The target is a DUF2442 domain-containing protein from the Terrabacteria group.

Target sequence: MFEFNGIVYADTPEELLKITEAKVTGRKMMLLTFSSGEQRVFDAEILKGEVFEPLEDDTIFENFTIVHGVITWMNEEIDCAPEYMYDHSYPYSYEELA

Starting nanobody, numbered sequentially rather than by an antibody scheme: QVQLVESGGGLVQPGGSLRLSCAASGFTSPLLAMGWYRQAPGKQRELVARFLLGRYENYADSVKGRFTISGDNAKNTVYLQMNSLKPEDTAVYYCNAEDPFTNPTARANNYWGQGTQVTVSS

Computed backbone of the complex, before any changes:
Amino acid sequence: MFEFNGIVYADTPEELLKITEAKVTGRKMMLLTFSSGEQRVFDAEILKGEVFEPLEDDTIFENFTIVHGVITWMNEEIDCAPEYMYDHSYPYSYEELA
Amino acid sequence: QVQLVESGGGLVQPGGSLRLSCAASGFTSPLLAMGWYRQAPGKQRELVARFLLGRYENYADSVKGRFTISGDNAKNTVYLQMNSLKPEDTAVYYCNAEDPFTNPTARANNYWGQGTQVTVSS
């Protein structure tokens, strides 16, 4: 049990997802490994808006970093929440793809 | 040697149809995705459609309902059926394949065909 902002939570609340590994697999495409061990494919073409326009440059997109389990670009000026990436990605299994 | 070969381009009238094909060879692992991009003169290359993980279809908004992507994973082949063609669909269409597994240490693992011209004019 723990408490945050006056709300009592169970000892194992739904934790924030973290990305532990990532690989660019194509233009604006990533294979992500989450803290659960699950792998998913994320198509960054769904990222809309002016803040994401720099990602149209393949060099910028490929030069990501993972900071505290979050994919970031341009020295953390651009990021995307792991939960969003999970919810808008495709499950991946090498065995099923073969 | 990895090779992508496009076919099916040509000249067609507005409202017409074309079917593009792309065959990939030289890959020793399953492809993560195959797809189609296009580039009109003076414009940036843009995604048209992607066939992901042998089962998921993604489309640009401008082609939804008119274009259909499909694939044959056993042959590493992808098709783009283009219906109700418009003059704004005029572009060079490029096949793309994603193979992050043949060279697992490479930072970028996608491959491009030479392109096939699609021209839609009355």

Every structure and binding effect described here is a computed prediction, not a measurement.

Problem: What does L52F+N110H, which puts rings into the binder's CDR2 and CDR3, do to the starting design?

Solution: Predicted affinity falls sharply, so the starting design remains the parent. Binder L52 rests against target M29, V41 and Y90, and binder N110 against target G26. The rings may crowd these sites, but the variant cannot be placed reliably enough to tell.

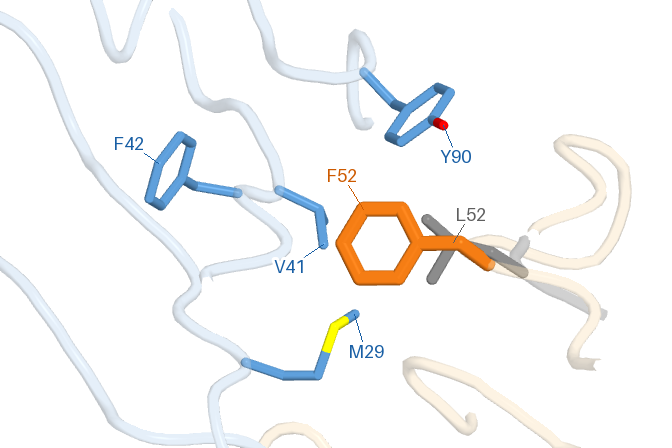
L52F overlaid on the parent's pose near target M29, V41 and Y90, with the old side chain gray, the new one orange and target residues blue. In every panel, a dashed line is a polar contact in that particular model; a bond that most other predictions lack is treated as absent in the text.

Problem: How does the binder fare with Y56W+F101L, which enlarges a CDR2 ring and removes one from CDR3?

Solution: The pair is predicted to destabilize the complex greatly. In the parent, Y56 meets target Y90, while F101 lies against target Y92 and Y94. Both mutations alter contacts between aromatic rings, and no dependable binding mode emerges to show which matters more.

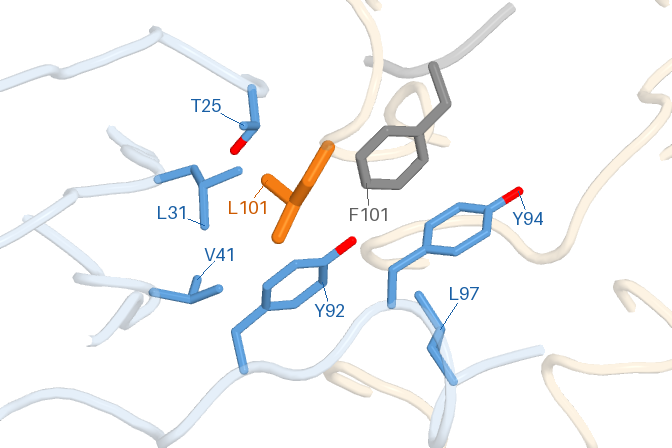
F101L overlaid on the parent's pose near target Y92 and Y94.

Problem: What follows from lengthening side chains in CDR1 and CDR3 with S29M+N110Q?

Solution: Predicted affinity falls. Binder S29 only grazes target Y94, and binder N110 sits against target G26. The variant's placement is uncertain, and these modest contacts do not explain the loss.

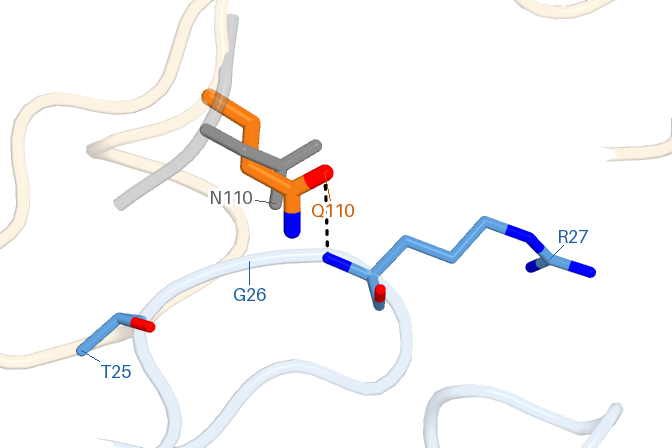
N110Q beside target T25, G26 and R27.

Problem: L53Y+N110S enlarges a CDR2 residue and shrinks one in CDR3. What is the effect?

Solution: There is a large drop in predicted affinity, with no trustworthy pose. The parent's L53 fits among target V41, Y92 and L97. That hydrophobic patch may suit leucine better than a longer, hydroxyl-tipped ring, though N110S could contribute.

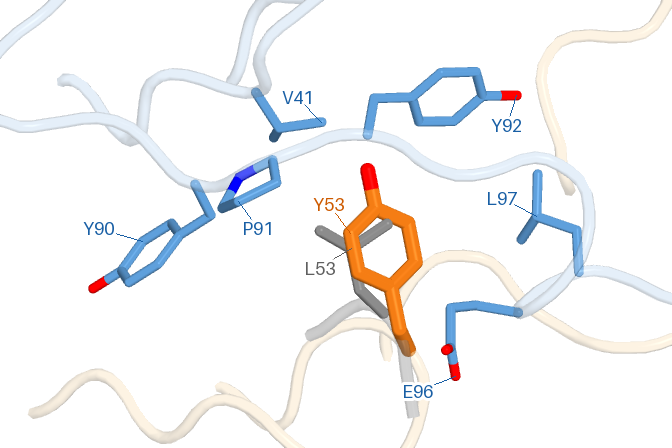
L53Y near target V41, Y92 and L97.

Problem: What happens when P30I+R50I+R107T changes all three binding loops?

Solution: The complex is predicted to be strongly destabilized, and its geometry becomes uncertain. Binder R50 forms a salt bridge with target D43 and a hydrogen bond to the backbone of target R27, and an isoleucine side chain can do neither. Other contacts are also at stake: binder P30 with target Y94, L97 and A98, and binder R107 with target E62.

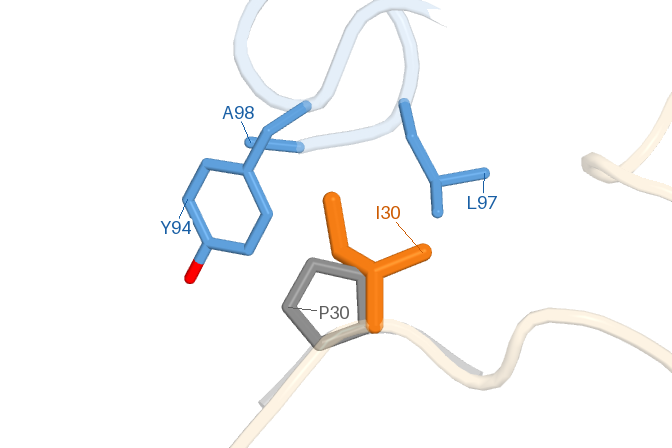
P30I overlaid on the parent's pose near target Y94, L97 and A98.

Problem: How does CDR3 respond to the added charge and bulk of P104E+A108Y?

Solution: Predicted affinity drops steeply. Binder P104 has no lasting contact, and A108 only brushes target E62. Tyrosine may need too much room, or losing proline may loosen the loop, but there is no reliable pose to check either idea.

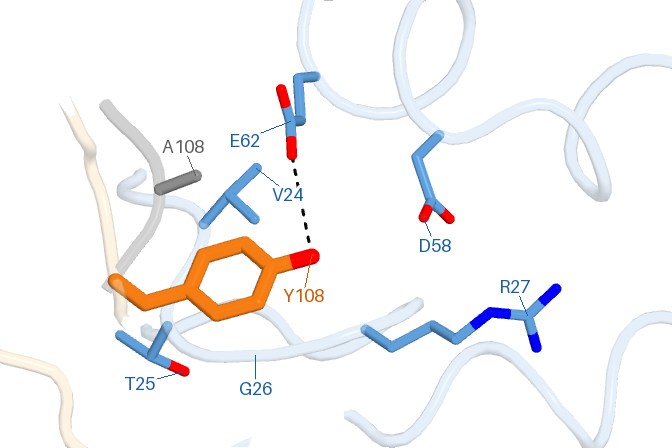
A108Y near target V24, D58 and E62.

Problem: Where does L31A+Y56W+E98M, one mutation in each binder loop, leave the design?

Solution: It is predicted to destabilize the complex. Binder M98 still touches target G26 and M29, but gives up glutamate's hydrogen bond to target T25, a plausible cost. Binder W56 stays against target Y90, while A31 loses a faint contact with target L97. Next door, binder P30 loses target Y94 and A98. Gains elsewhere, including a hydrogen bond from framework Y37 to target E45, apparently do not compensate.

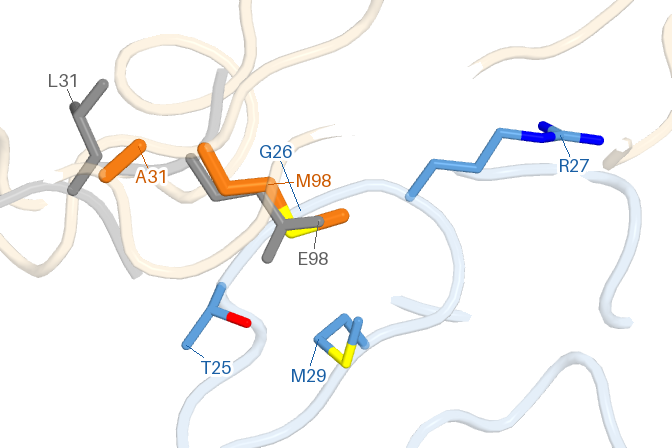
E98M and L31A, shown with target T25, G26 and M29.

Problem: What comes of redistributing bulk across CDR1 and CDR2 with L32G+L52V+G54V?

Solution: Predicted affinity falls a long way, and no clear pose remains. Glycine removes the binder side chain that meets target T25 and Y92, while L52V shortens the one against target M29, V41 and Y90. Lost hydrophobic packing is a reasonable guess, though G54V also adds bulk near target L97.

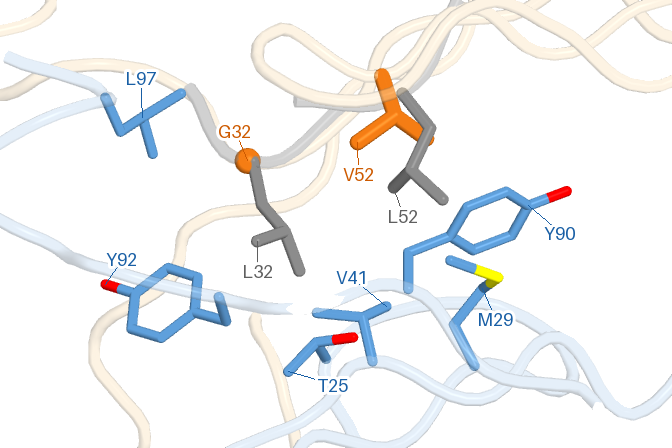
L32G and L52V overlaid on the parent's pose near target T25, M29, V41 and Y92.

Problem: P30F+N109E gives CDR1 an aromatic ring and CDR3 an acid. How does it compare with the parent?

Solution: It is predicted to destabilize the complex severely, leaving the pose unresolved. Binder N109 only skims target K23, V24 and T25, whereas P30 nestles against target Y94, L97 and A98. Compact, rigid proline may fit there better than phenylalanine.

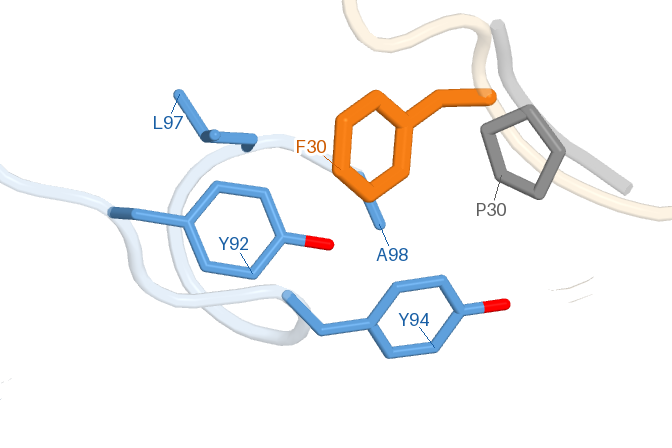
P30F near target Y94, L97 and A98.

Problem: What does E98N+N109Y do by removing an acid from CDR3 and adding a ring?

Solution: Predicted affinity rises, and this variant becomes the parent. Binder N98 touches target G26 but lacks glutamate's contacts with target T25 and M29, and binder Y109 makes only glancing contact. Meanwhile, binder L32 and A33 settle against target M29, and framework Y37 gains a hydrogen bond to target E45. A shorter, neutral residue at 98 may let its neighbours approach, although the two mutations are not tested separately.

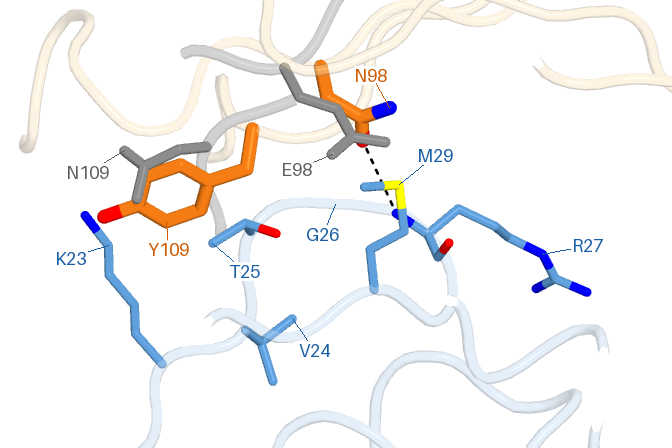
E98N and N109Y near target T25, G26 and M29.

Problem: How does this parent take L52I+A106G, a change of branching in CDR2 and a lost methyl group in CDR3?

Solution: The pair is predicted to stabilize the complex and is carried forward. Binder I52 keeps leucine's contacts with target M29 and Y90 and adds target D43. Binder R50 gains a hydrogen bond to the backbone of target K28, and binder L32 shifts from target M29 to V41. Position 106 has no steady contact before or after, so isoleucine's shape is the more visible explanation, though loop flexibility may count too.

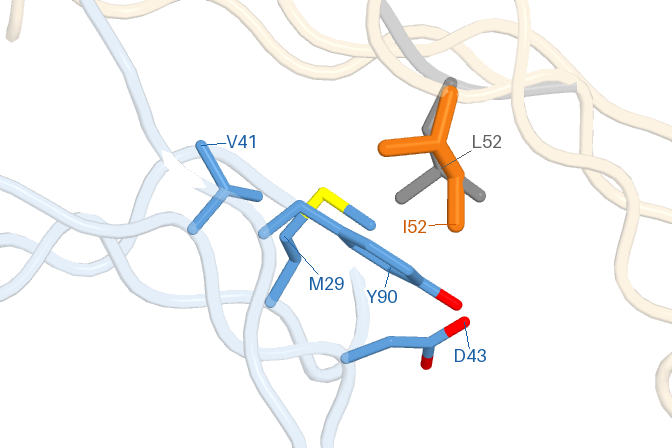
L52I among target M29, V41, D43 and Y90.

Problem: What is the result of P30V+Y56F, which roughly preserves side-chain size in CDR1 and CDR2?

Solution: Predicted affinity falls. Binder V30 loses proline's contacts with target L97 and A98, while F56 still meets target Y90. The backbone hydrogen bond between binder D99 and target T25 also disappears. These losses seem to outweigh new contacts from binder N110 to target G26 and R27.

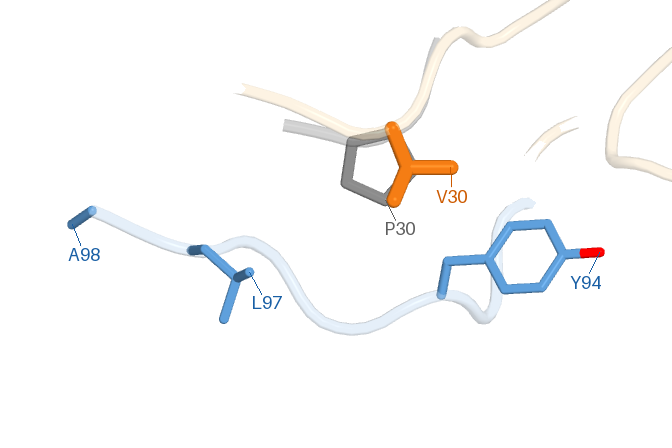
P30V near target Y94, L97 and A98.

Problem: N58R+D99S+N110S makes CDR2 and CDR3 more positive. What changes?

Solution: Predicted affinity holds about level, and the parent is retained. Binder R58 replaces a hydrogen bond to target D43 with a salt bridge and also reaches target I46. Binder S99 preserves the backbone bond to target T25, but S110 loses asparagine's hydrogen bond to target D58. The gain and loss may cancel.

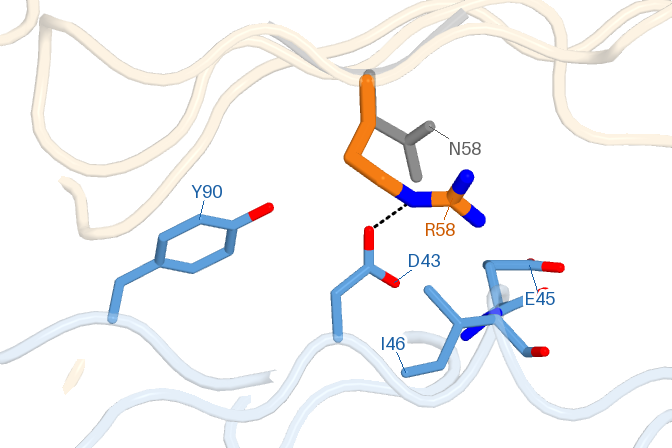
N58R near target D43, E45 and I46.

Problem: What happens with L32I+D99L+N110L, which reshapes a CDR1 side chain and makes CDR3 more hydrophobic?

Solution: Predicted affinity rises, and all three mutations enter the parent. Binder I32 keeps the contacts with target T25, V41 and Y92, and L99 keeps the backbone bond to target T25. Binder L110 trades a hydrogen bond to target D58 for packing against target G26 and D58, while binder R107 and the A108 backbone engage target E62. CDR3 may sit better near these acidic residues with one less negative charge, but no single mutation can be credited.

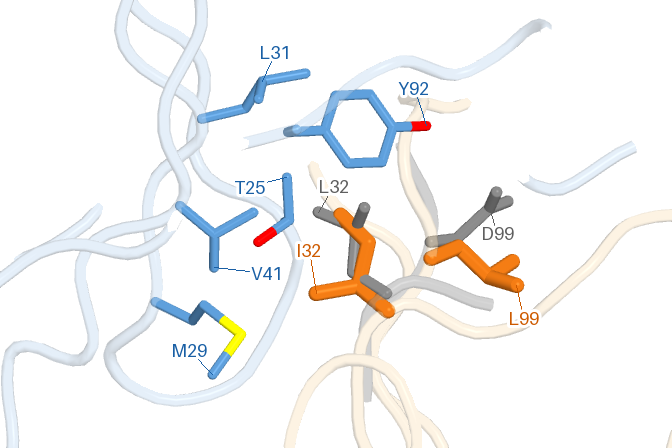
L32I and D99L near target T25, V41 and Y92.

Problem: How does I52F+Y56F+N96Q fare, with two phenylalanines in CDR2 and a longer amide in CDR3?

Solution: It is predicted to destabilize the complex greatly. Binder F52 touches target M29 and Y90 but no longer D43, F56 stays on target Y90, and Q96 presses closer to target R27. Packing is also lost between binder I32 and target V41, binder R50 and target D43, and binder N98 and target M29. A ring at 52 may push its neighbours away, which would fit the first round too.

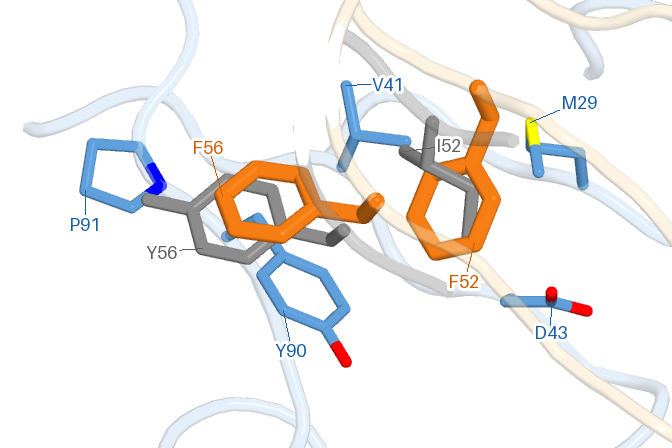
I52F and Y56F near target M29, D43 and Y90.

Problem: What does enlarging alanines in CDR1 and CDR3 with A33M+A108L do?

Solution: Predicted affinity falls sharply. Binder M33 still meets target M29, but L108 loses alanine's contact with target V24 and its backbone hydrogen bond to target E62. Binder R50 also loses its bond to the backbone of target K28. One or both alanines probably occupy tight spaces.

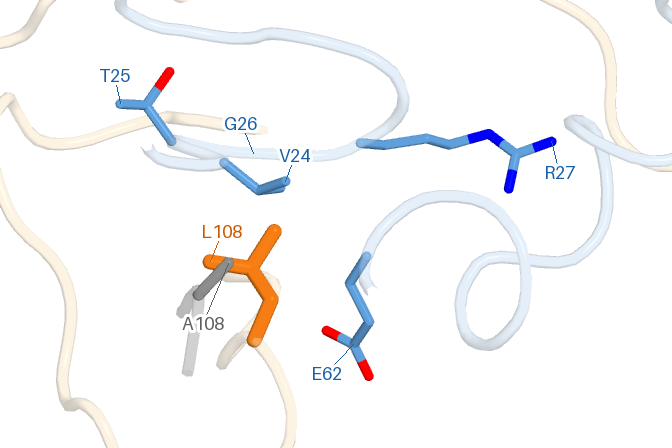
A108L near target V24, T25 and E62.

Problem: How does the parent respond to A33Y+R50M+A108M, spread over its three loops?

Solution: A large destabilization is predicted, with no credible pose. Methionine cannot reproduce binder R50's salt bridge to target D43 or its hydrogen bonds to the target backbone at R27 and K28. Extra bulk where the alanines meet target M29 and V24 may add to the cost.

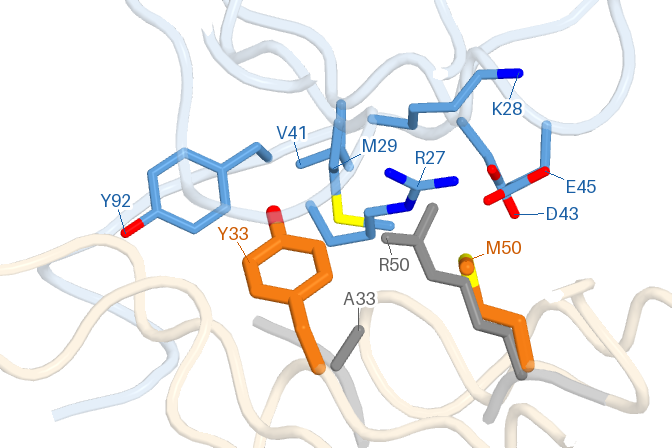
R50M and A33Y overlaid on the parent's pose near target R27, K28, M29 and D43.

Problem: What about R50N+L99I+R107K, which replaces arginines in CDR2 and CDR3 with other polar residues and rebranches a leucine?

Solution: Predicted affinity plunges, and the binder's position is uncertain. Neutral asparagine is probably too short to link target D43 with the target backbone as binder R50 does. Lysine could in principle keep the salt bridge to target E62, and isoleucine the backbone bond to target T25, so R50N is the likeliest cause, though it is not isolated.

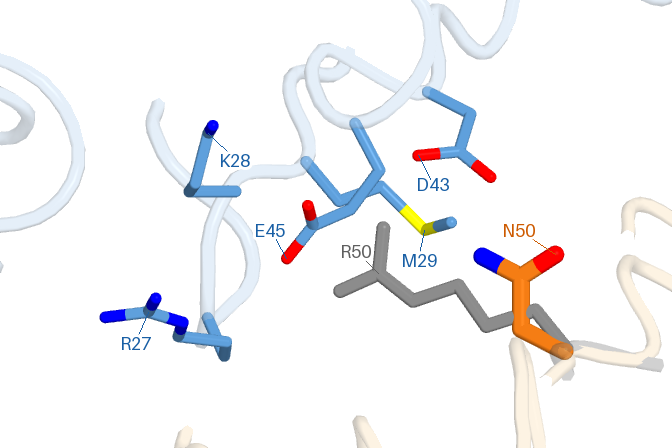
R50N overlaid on the parent's pose near target R27, K28 and D43.

Problem: What is the effect of A33M+A108K, which lengthens a CDR1 side chain and adds positive charge to CDR3?

Solution: The pair is predicted to destabilize the complex heavily. Lysine might seem a partner for target E62, but the parent's A108 bonds to that residue through its backbone while fitting against target V24. Crowding there, or where binder A33 meets target M29, is plausible, but no reliable pose confirms it.

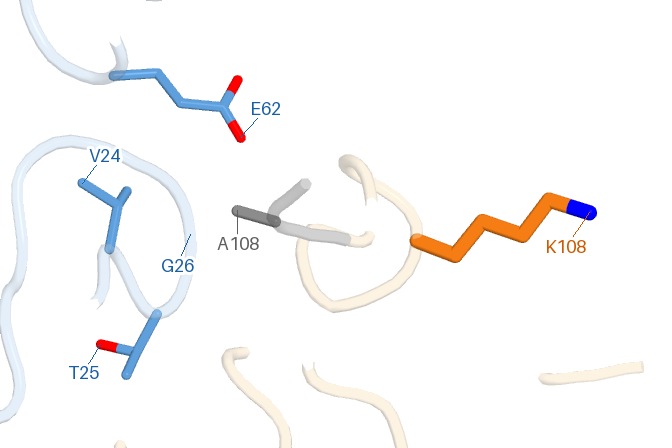
A108K overlaid on the parent's pose near target V24 and E62.

The best design is the parent from round 14, carrying L32I+L52I+E98N+D99L+A106G+N109Y+N110L. Its predicted affinity is far above that of the starting design, and its interface is modelled with confidence.

Final sequence: QVQLVESGGGLVQPGGSLRLSCAASGFTSPLIAMGWYRQAPGKQRELVARFILGRYENYADSVKGRFTISGDNAKNTVYLQMNSLKPEDTAVYYCNANLPFTNPTGRAYLYWGQGTQVTVSS

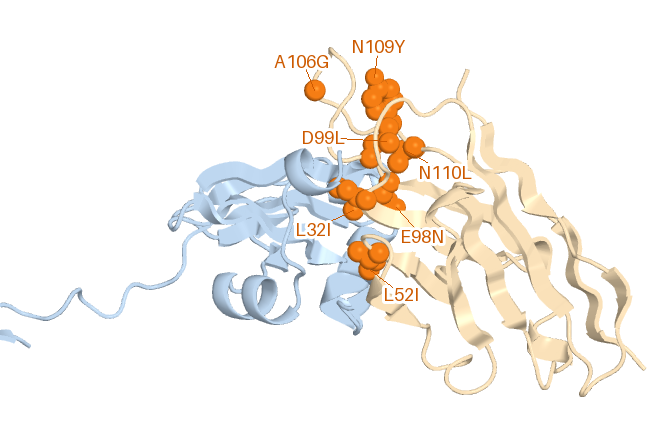
The whole final complex, with the target pale blue, the binder pale orange and side chains that differ from the start as orange spheres.

Against this target, the predictions favor medium-sized aliphatic side chains over the patch formed by target M29, V41, Y90 and Y92: isoleucine at binder positions 32 and 52, and leucine at 53. Around them, they favor binder P30 against target L97 and binder Y56 against target Y90. The main polar anchor appears to be binder R50, which links target D43 to the target backbone at R27 and K28. Hydrogen bonds from binder N58 to target D43 and from binder Y37 to target E45 support it.

In CDR3, the favored arrangement has a short, neutral amide at 98 bonding to the target backbone at T25 and R27, and leucine at 99 pairing its backbone with target T25. Binder R107 and the A108 backbone hold target E62, and binder L110 covers target G26 and D58.

The predictions argue against replacing binder R50, P30 or Y56, putting aromatic rings at 52 or 53, and enlarging the alanines at 33 and 108. Since every round combines mutations, these preferences are inferences, best supported where several variants agree.